Scientist: The target is the FZ domain of human atrial natriuretic peptide-converting enzyme. Its site is a largely hydrophobic patch of helices and loops, and our starting design is a 66-residue helical minibinder.

Target: RNTSACMNITHSQCQMLPYHATLTPLLSVVRNMEMEKFLKFFTYLHRLSCYQHIMLFGCTLAFPECIIDGDDSHGLLPCRSFCEAAKEGCESVLGMVNYSWPDFLRCSQFRNQTESSNVSRICFSP

Starting binder: MSERERLLEIAAREVRAALAAAEKRAKKSGLTDEERSEIRFMEAITMLYMLADKLEDRLERARREQ

The predicted pose of the binder on its target:
């Protein structure tokens, strides 16, 4: 049973999320990183105003939406298009400090939502 | 170019100069690719903080000169 895996989101910087239930980060790099430091990357990009939803993007990686489906639960990653928008908005600012969009956030690893009205959400987008 | 964009470019030059000096003094070997990637990410966080802080400082000074 996976319903016990869902937990509440208690981090103050991610209260803008439109959902209340989360689970352990799905990306291993995020799971193994100190949460406060992971979120600072997005906090500072937000202060630099490179993309309006950059903090939301970081929060969906830190606290994936926990979806309960019968006796099971699973988490959502951000949609590829959401990642692409974040990268497009913030990549030039990262370049100013001799950095690039992190490889562990490579957008090709994320799925795009299907257009079918009969298909459940498979990823998160704003 | 807006004033914000101009001040951002100035702040970025200062941060990059500080980074270049630090890189010349600090070299490490024997790290895995994963460890190097984590270190670079932590360094990026620090530099983004410096950039945001310097930009905000310059914007405040520009506001006071109005």
């Amino acid at each position: 049973r996976n319903t016990s895996a869902c937990m509440n989101i208690t981090h103050s910087q991610c209260q803008m999320l439109p959902y209340h239930a989360t689970l352990t980060p799905l990306l291993s790099v995020v799971r193994n990183m100190e949460m406060e430091k992971f979120l600072k990357f997005f906090t500072y990009l937000h202060r630099l105003s490179c993309y309006q939803h950059i903090m939301l993007f970081g929060c969906t990686l830190a606290f994936p939406e926990c979806i309960i489906d019968g006796d099971d639960s699973h988490g959502l990653l951000p949609c590829r298009s959401f990642c692409e928008a974040a990268k497009e908005g913030c990549e030039s600012v990262l370049g100013m400090v001799n950095y690039s969009w992190p490889d562990f956030l490579r957008c090709s690893q994320f799925r795009n939502q299907t257009e079918s009205s009969n298909v459940s959400r498979i990823c998160f987008s704003p | 170019m807006s004033e914000r964009e101009r001040l951002l470019e100035i702040a970025a030059r200062e941060v990059r100069a500080a980074l270049a000096a630090a890189e010349k003094r600090a070299k490490k070997s024997g790290l895995t690719d994963e460890e190097r990637s984590e270190i670079r990410f932590m360094e990026a966080i620090t530099m983004l903080y410096m950039l945001a802080d310097k930009l905000e400082d310059r914007l405040e000074r520009a506001r006071r000169e109005q």

Colleague: Every structure and binding outcome we discuss is computed rather than measured. Each mutant is compared with the parent, the best design so far.

Scientist: Binder M47, in helix 2, rests against target V97. Is M47A an upgrade?

Colleague: Yes, a predicted upgrade, and it becomes the parent. Alanine touches target V97 and Y99, while binder E9 reaches target M96. Less bulk may let the helices settle closer.

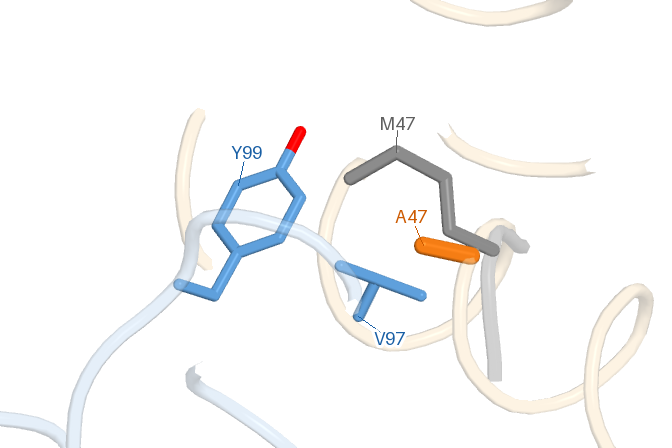
M47A beside target V97 and Y99, with the old side chain gray, the new orange and target residues blue. Only one of the repeated predictions is pictured each time, with dashes for its possible hydrogen bonds; a bond that most other predictions lack is treated as absent in the text.

Scientist: Binder L55 grazes target L48. Will L55F let the binder engage more strongly?

Colleague: No, slightly less strongly in the prediction. Phenylalanine makes fuller contact with target L48, so the contacts don't explain the decline.

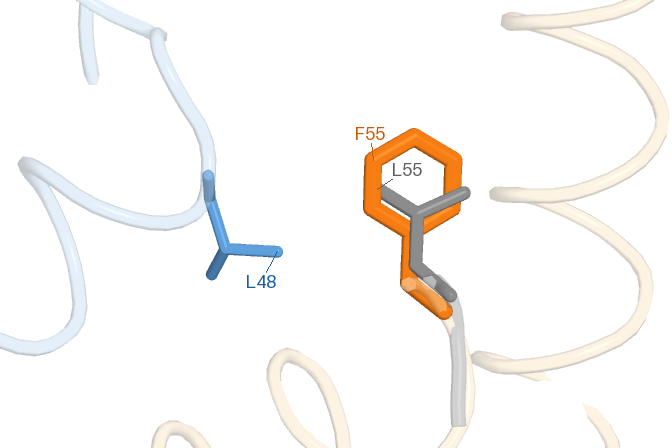
L55F beside target L48.

Scientist: Binder Y49 leans on target Y44. Does Y49R improve recognition?

Colleague: No, predicted recognition is essentially unaffected. Arginine keeps that contact and binder D53 gains a salt bridge to target R47, perhaps offset by losses at target M96 and Y99.

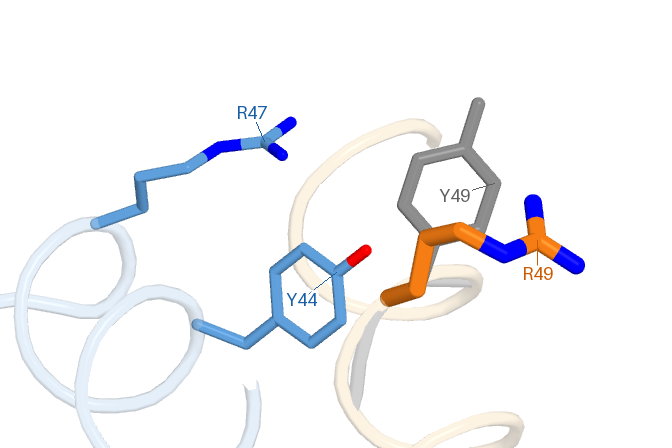
Y49R beside target Y44 and R47.

Scientist: Binder V15 touches target V97, and binder F41 nestles among target M33, F41, P102 and F104. Is the binder improved by V15I+F41I?

Colleague: It appears not; predicted binding worsens greatly, and no reliable bound arrangement emerges. Losing the aromatic ring may remove an anchor, but V15I could also be responsible.

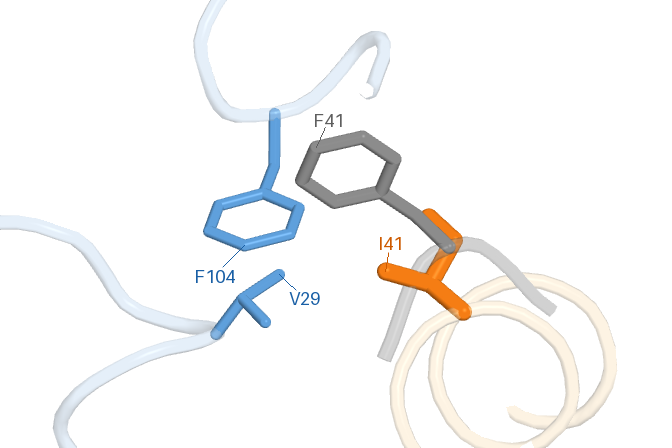
F41I near target V29 and F104, with the old binder laid onto the new pose.

Scientist: Binder E56 forms a salt bridge with target R47. Does E56W push affinity up or down?

Colleague: Neither direction, the prediction suggests. Tryptophan finds no lasting contact, so that bridge seems dispensable.

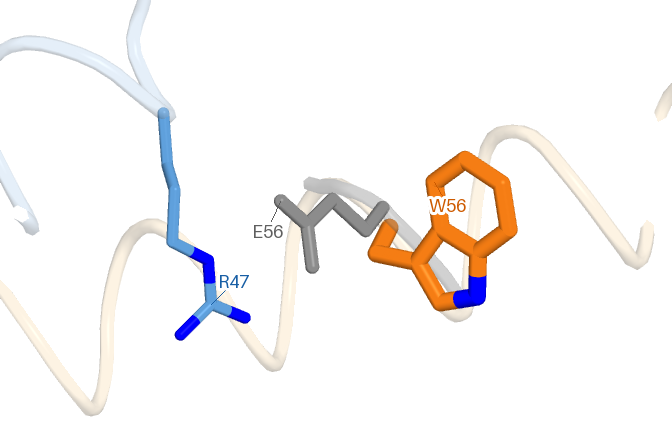
E56W with target R47.

Scientist: In helix 1, L19 skims target V97 and Y99, while E23 has no steady partner. Good or bad for binding: L19V+E23Q?

Colleague: Good, slightly, as modelled, and both carry forward. Valine touches target Y99 and glutamine hydrogen-bonds to it. That plausibly suits tyrosine's greasy ring and polar hydroxyl, though neither mutation can be credited alone.

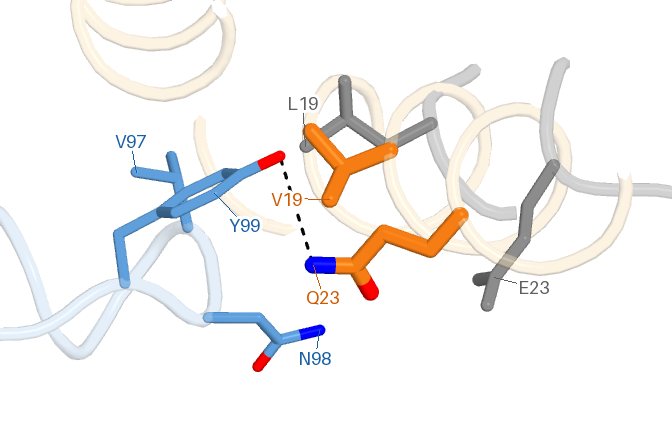
L19V+E23Q beside target V97, N98 and Y99.

Scientist: Binder R4 hydrogen-bonds to the backbone of target L48, and binder Y49 still meets target Y44. Is R4V+Y49I an upgrade?

Colleague: No, a slight predicted downgrade. Valine loses the hydrogen bond. Isoleucine touches target K40 and Y44, but binder I45 and L48 lose hold of that tyrosine. Either loss could matter.

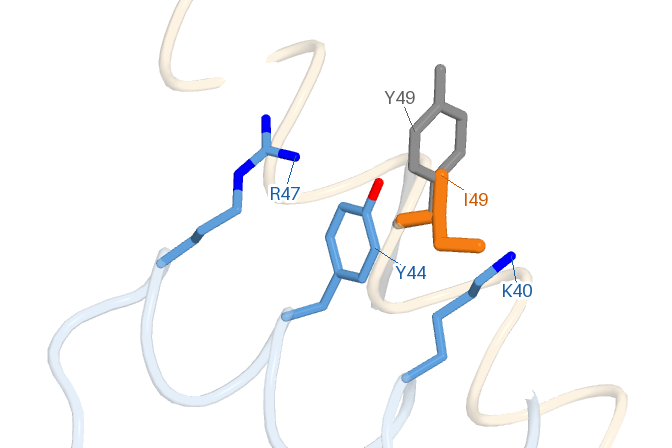
Y49I beside target K40, Y44 and R47.

Scientist: Binder F41 occupies its hydrophobic cluster, and binder E43 lies against target Y99, hydrogen-bonding to it. Will F41Y+E43F strengthen engagement?

Colleague: No, modelled binding is about as strong. Tyrosine keeps most ring contacts and hydrogen-bonds to the backbone of target F38, while phenylalanine only brushes target Y99. Gain and loss may cancel.

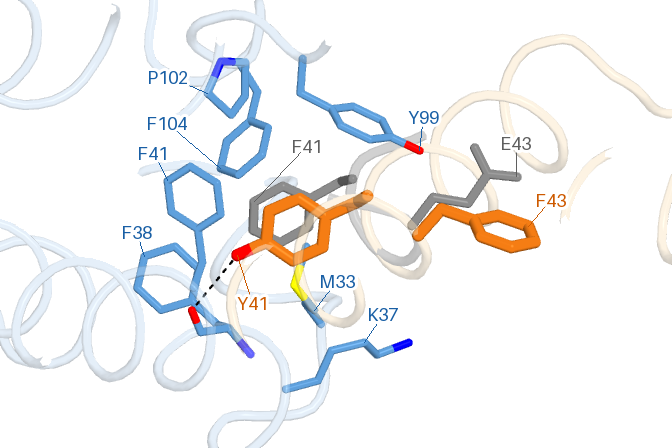
F41Y+E43F among target M33, F38, F41, Y99 and F104.

Scientist: Binder R16 lies along target M96, V97 and N98, hydrogen-bonding to the methionine's backbone. Binder L48 contacts target F41, Y44, L45 and L94. Does R16I+L48M improve recognition?

Colleague: No, computed recognition hardly changes. Isoleucine retains only target V97, and methionine trades target F41 for V93. A flexible hydrophobic chain can apparently stand in for leucine.

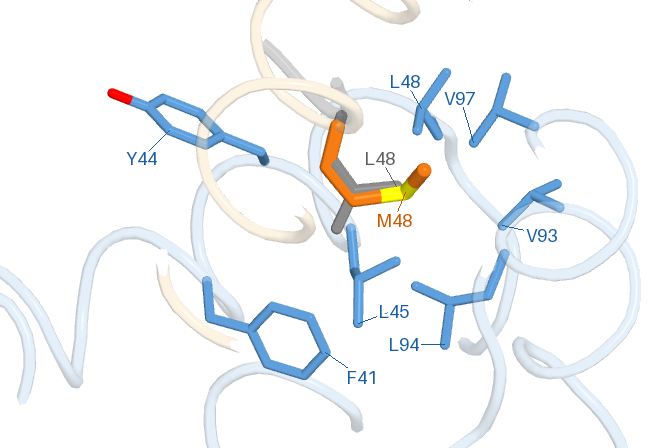
Binder L48M among target F41, Y44, L45, V93 and L94.

Scientist: Binder R4 still bonds to the backbone of target L48. Is the binder improved by R4Y?

Colleague: It appears not; predicted binding stays level. Tyrosine bonds to the same backbone, suggesting that positive charge is unnecessary here.

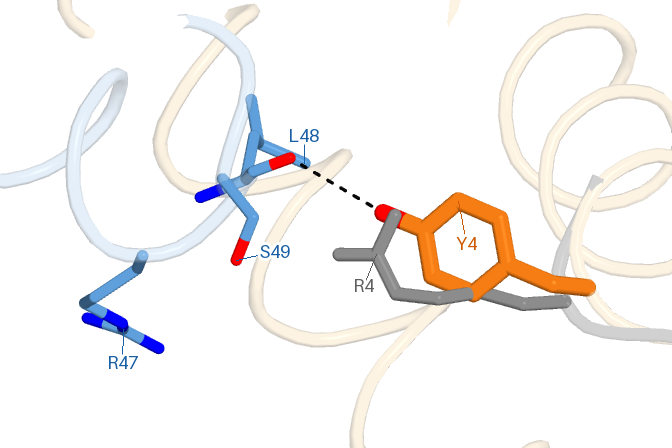
R4Y beside target R47, L48 and S49.

Scientist: In the current parent, Y49 contacts target Y44. Does Y49R push affinity up or down here?

Colleague: Neither direction, as modelled. Arginine preserves the contact, and binder D53 again pairs with target R47. That bridge seems to add little overall.

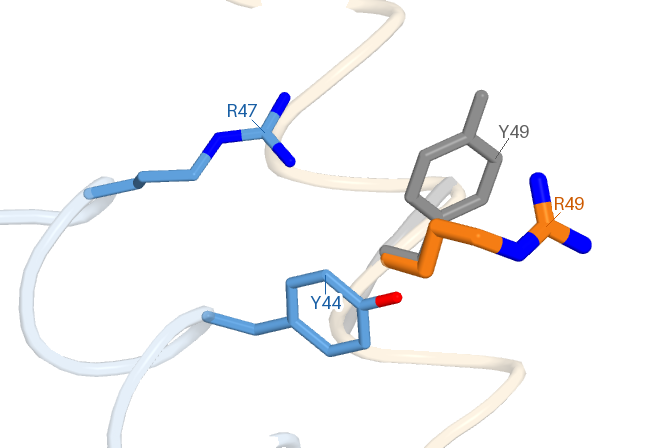
Y49R with target Y44 and R47.

Scientist: Binder I45 sits against target F41 and Y44. Good or bad for binding: I45S?

Colleague: Neither good nor bad in the prediction. Serine keeps only target F41, but binder E34 gains hydrogen bonds to target S28 and N32, possibly compensating.

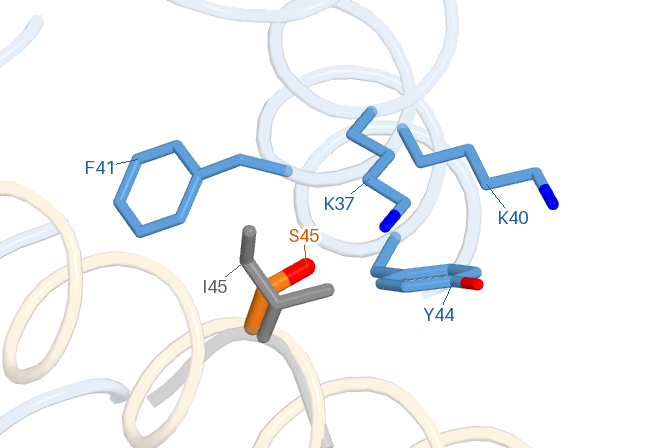
I45S beside target K37, K40, F41 and Y44.

Scientist: Binder A44 touches target Y99. Is A44M an upgrade?

Colleague: No, more of a predicted sidegrade. Methionine also reaches target F41 and L94, but neighboring binder residues lose contacts with target M33, Y99 and P102. The bulk may simply redistribute packing.

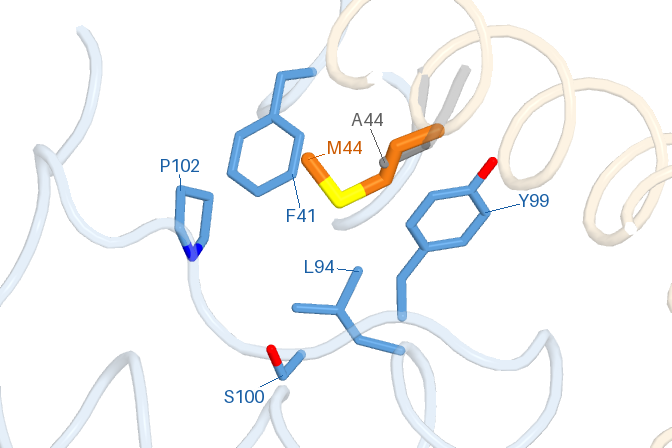
A44M among target F41, L94, Y99 and P102.

Scientist: Binder R16 bonds to the backbone of target M96, and binder Y49 rests on target Y44. Will R16L+Y49R let the binder engage more strongly?

Colleague: No, about as strongly, by prediction. Leucine touches target V97 and N98 without the hydrogen bond. Arginine keeps target Y44, and binder D53 bridges to target R47. As with R16I, the backbone bond looks nonessential.

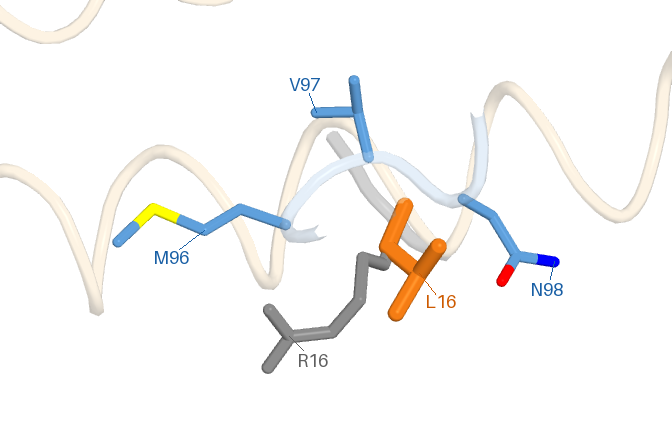
R16L beside target M96, V97 and N98.

Scientist: Binder A52 faces target R47 and L48, touching both. Does A52K confer improved recognition?

Colleague: No, expected recognition is much the same. Lysine adds contact with target Y44 but brings positive charge near target R47, so repulsion may cancel the benefit.

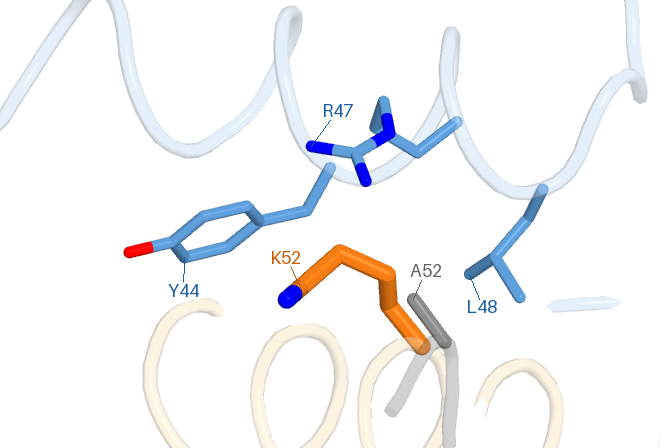
A52K beside target Y44, R47 and L48.

Scientist: Binder E43 touches and hydrogen-bonds to target Y99, while binder Y49 meets target Y44. Is the binder improved by E43I+Y49K?

Colleague: It appears so; predicted binding improves, and both mutations are kept. Isoleucine has no stable target contact, and lysine stays against target Y44. Binder Q23 now bonds to the backbone of target V97, binder F41 reaches target Y99, and binder D53 pairs with target R47, though some helix 1 packing is lost. That bridge brings no net gain with Y49R, so resettling around target Y99 may matter more. Neither mutation's effect is isolated.

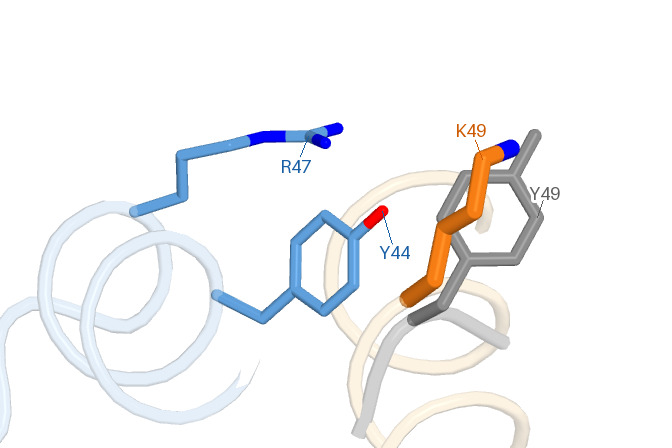
Y49K beside target Y44 and R47.

Scientist: Which design is best overall?

Colleague: The one carrying L19V+E23Q+E43I+M47A+Y49K. It is predicted to bind far better than the start, with a confidently modelled interface.

Final binder: MSERERLLEIAAREVRAAVAAAQKRAKKSGLTDEERSEIRFMIAITALKMLADKLEDRLERARREQ

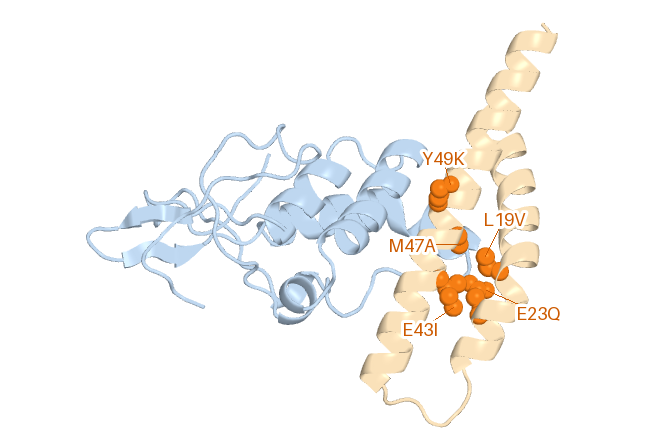
The final complex, with the target pale blue, the binder pale orange and side chains that differ from the start as orange spheres.

Scientist: So what does this target want from a binder?

Colleague: The predictions favor a hydrophobic face on helix 2: an aromatic at binder 41 against target M33, F41 and F104, leucine or methionine at binder 48 against target L45 and L94, and small alanine at binder 47 beside target V97. On helix 1, L8, A12 and R16 cover target M96, while Q23 offers a hydrogen bond near target V97. Binder V19 with Q23, and I43 with K49, are favored as pairs.

Binder acids at 53 and 56 complement target R47, though neither bridge looks decisive. Extra bulk at binder 44 or 52 brings no predicted gain. The changes to avoid are V15I+F41I above all and, more mildly, R4V+Y49I and L55F.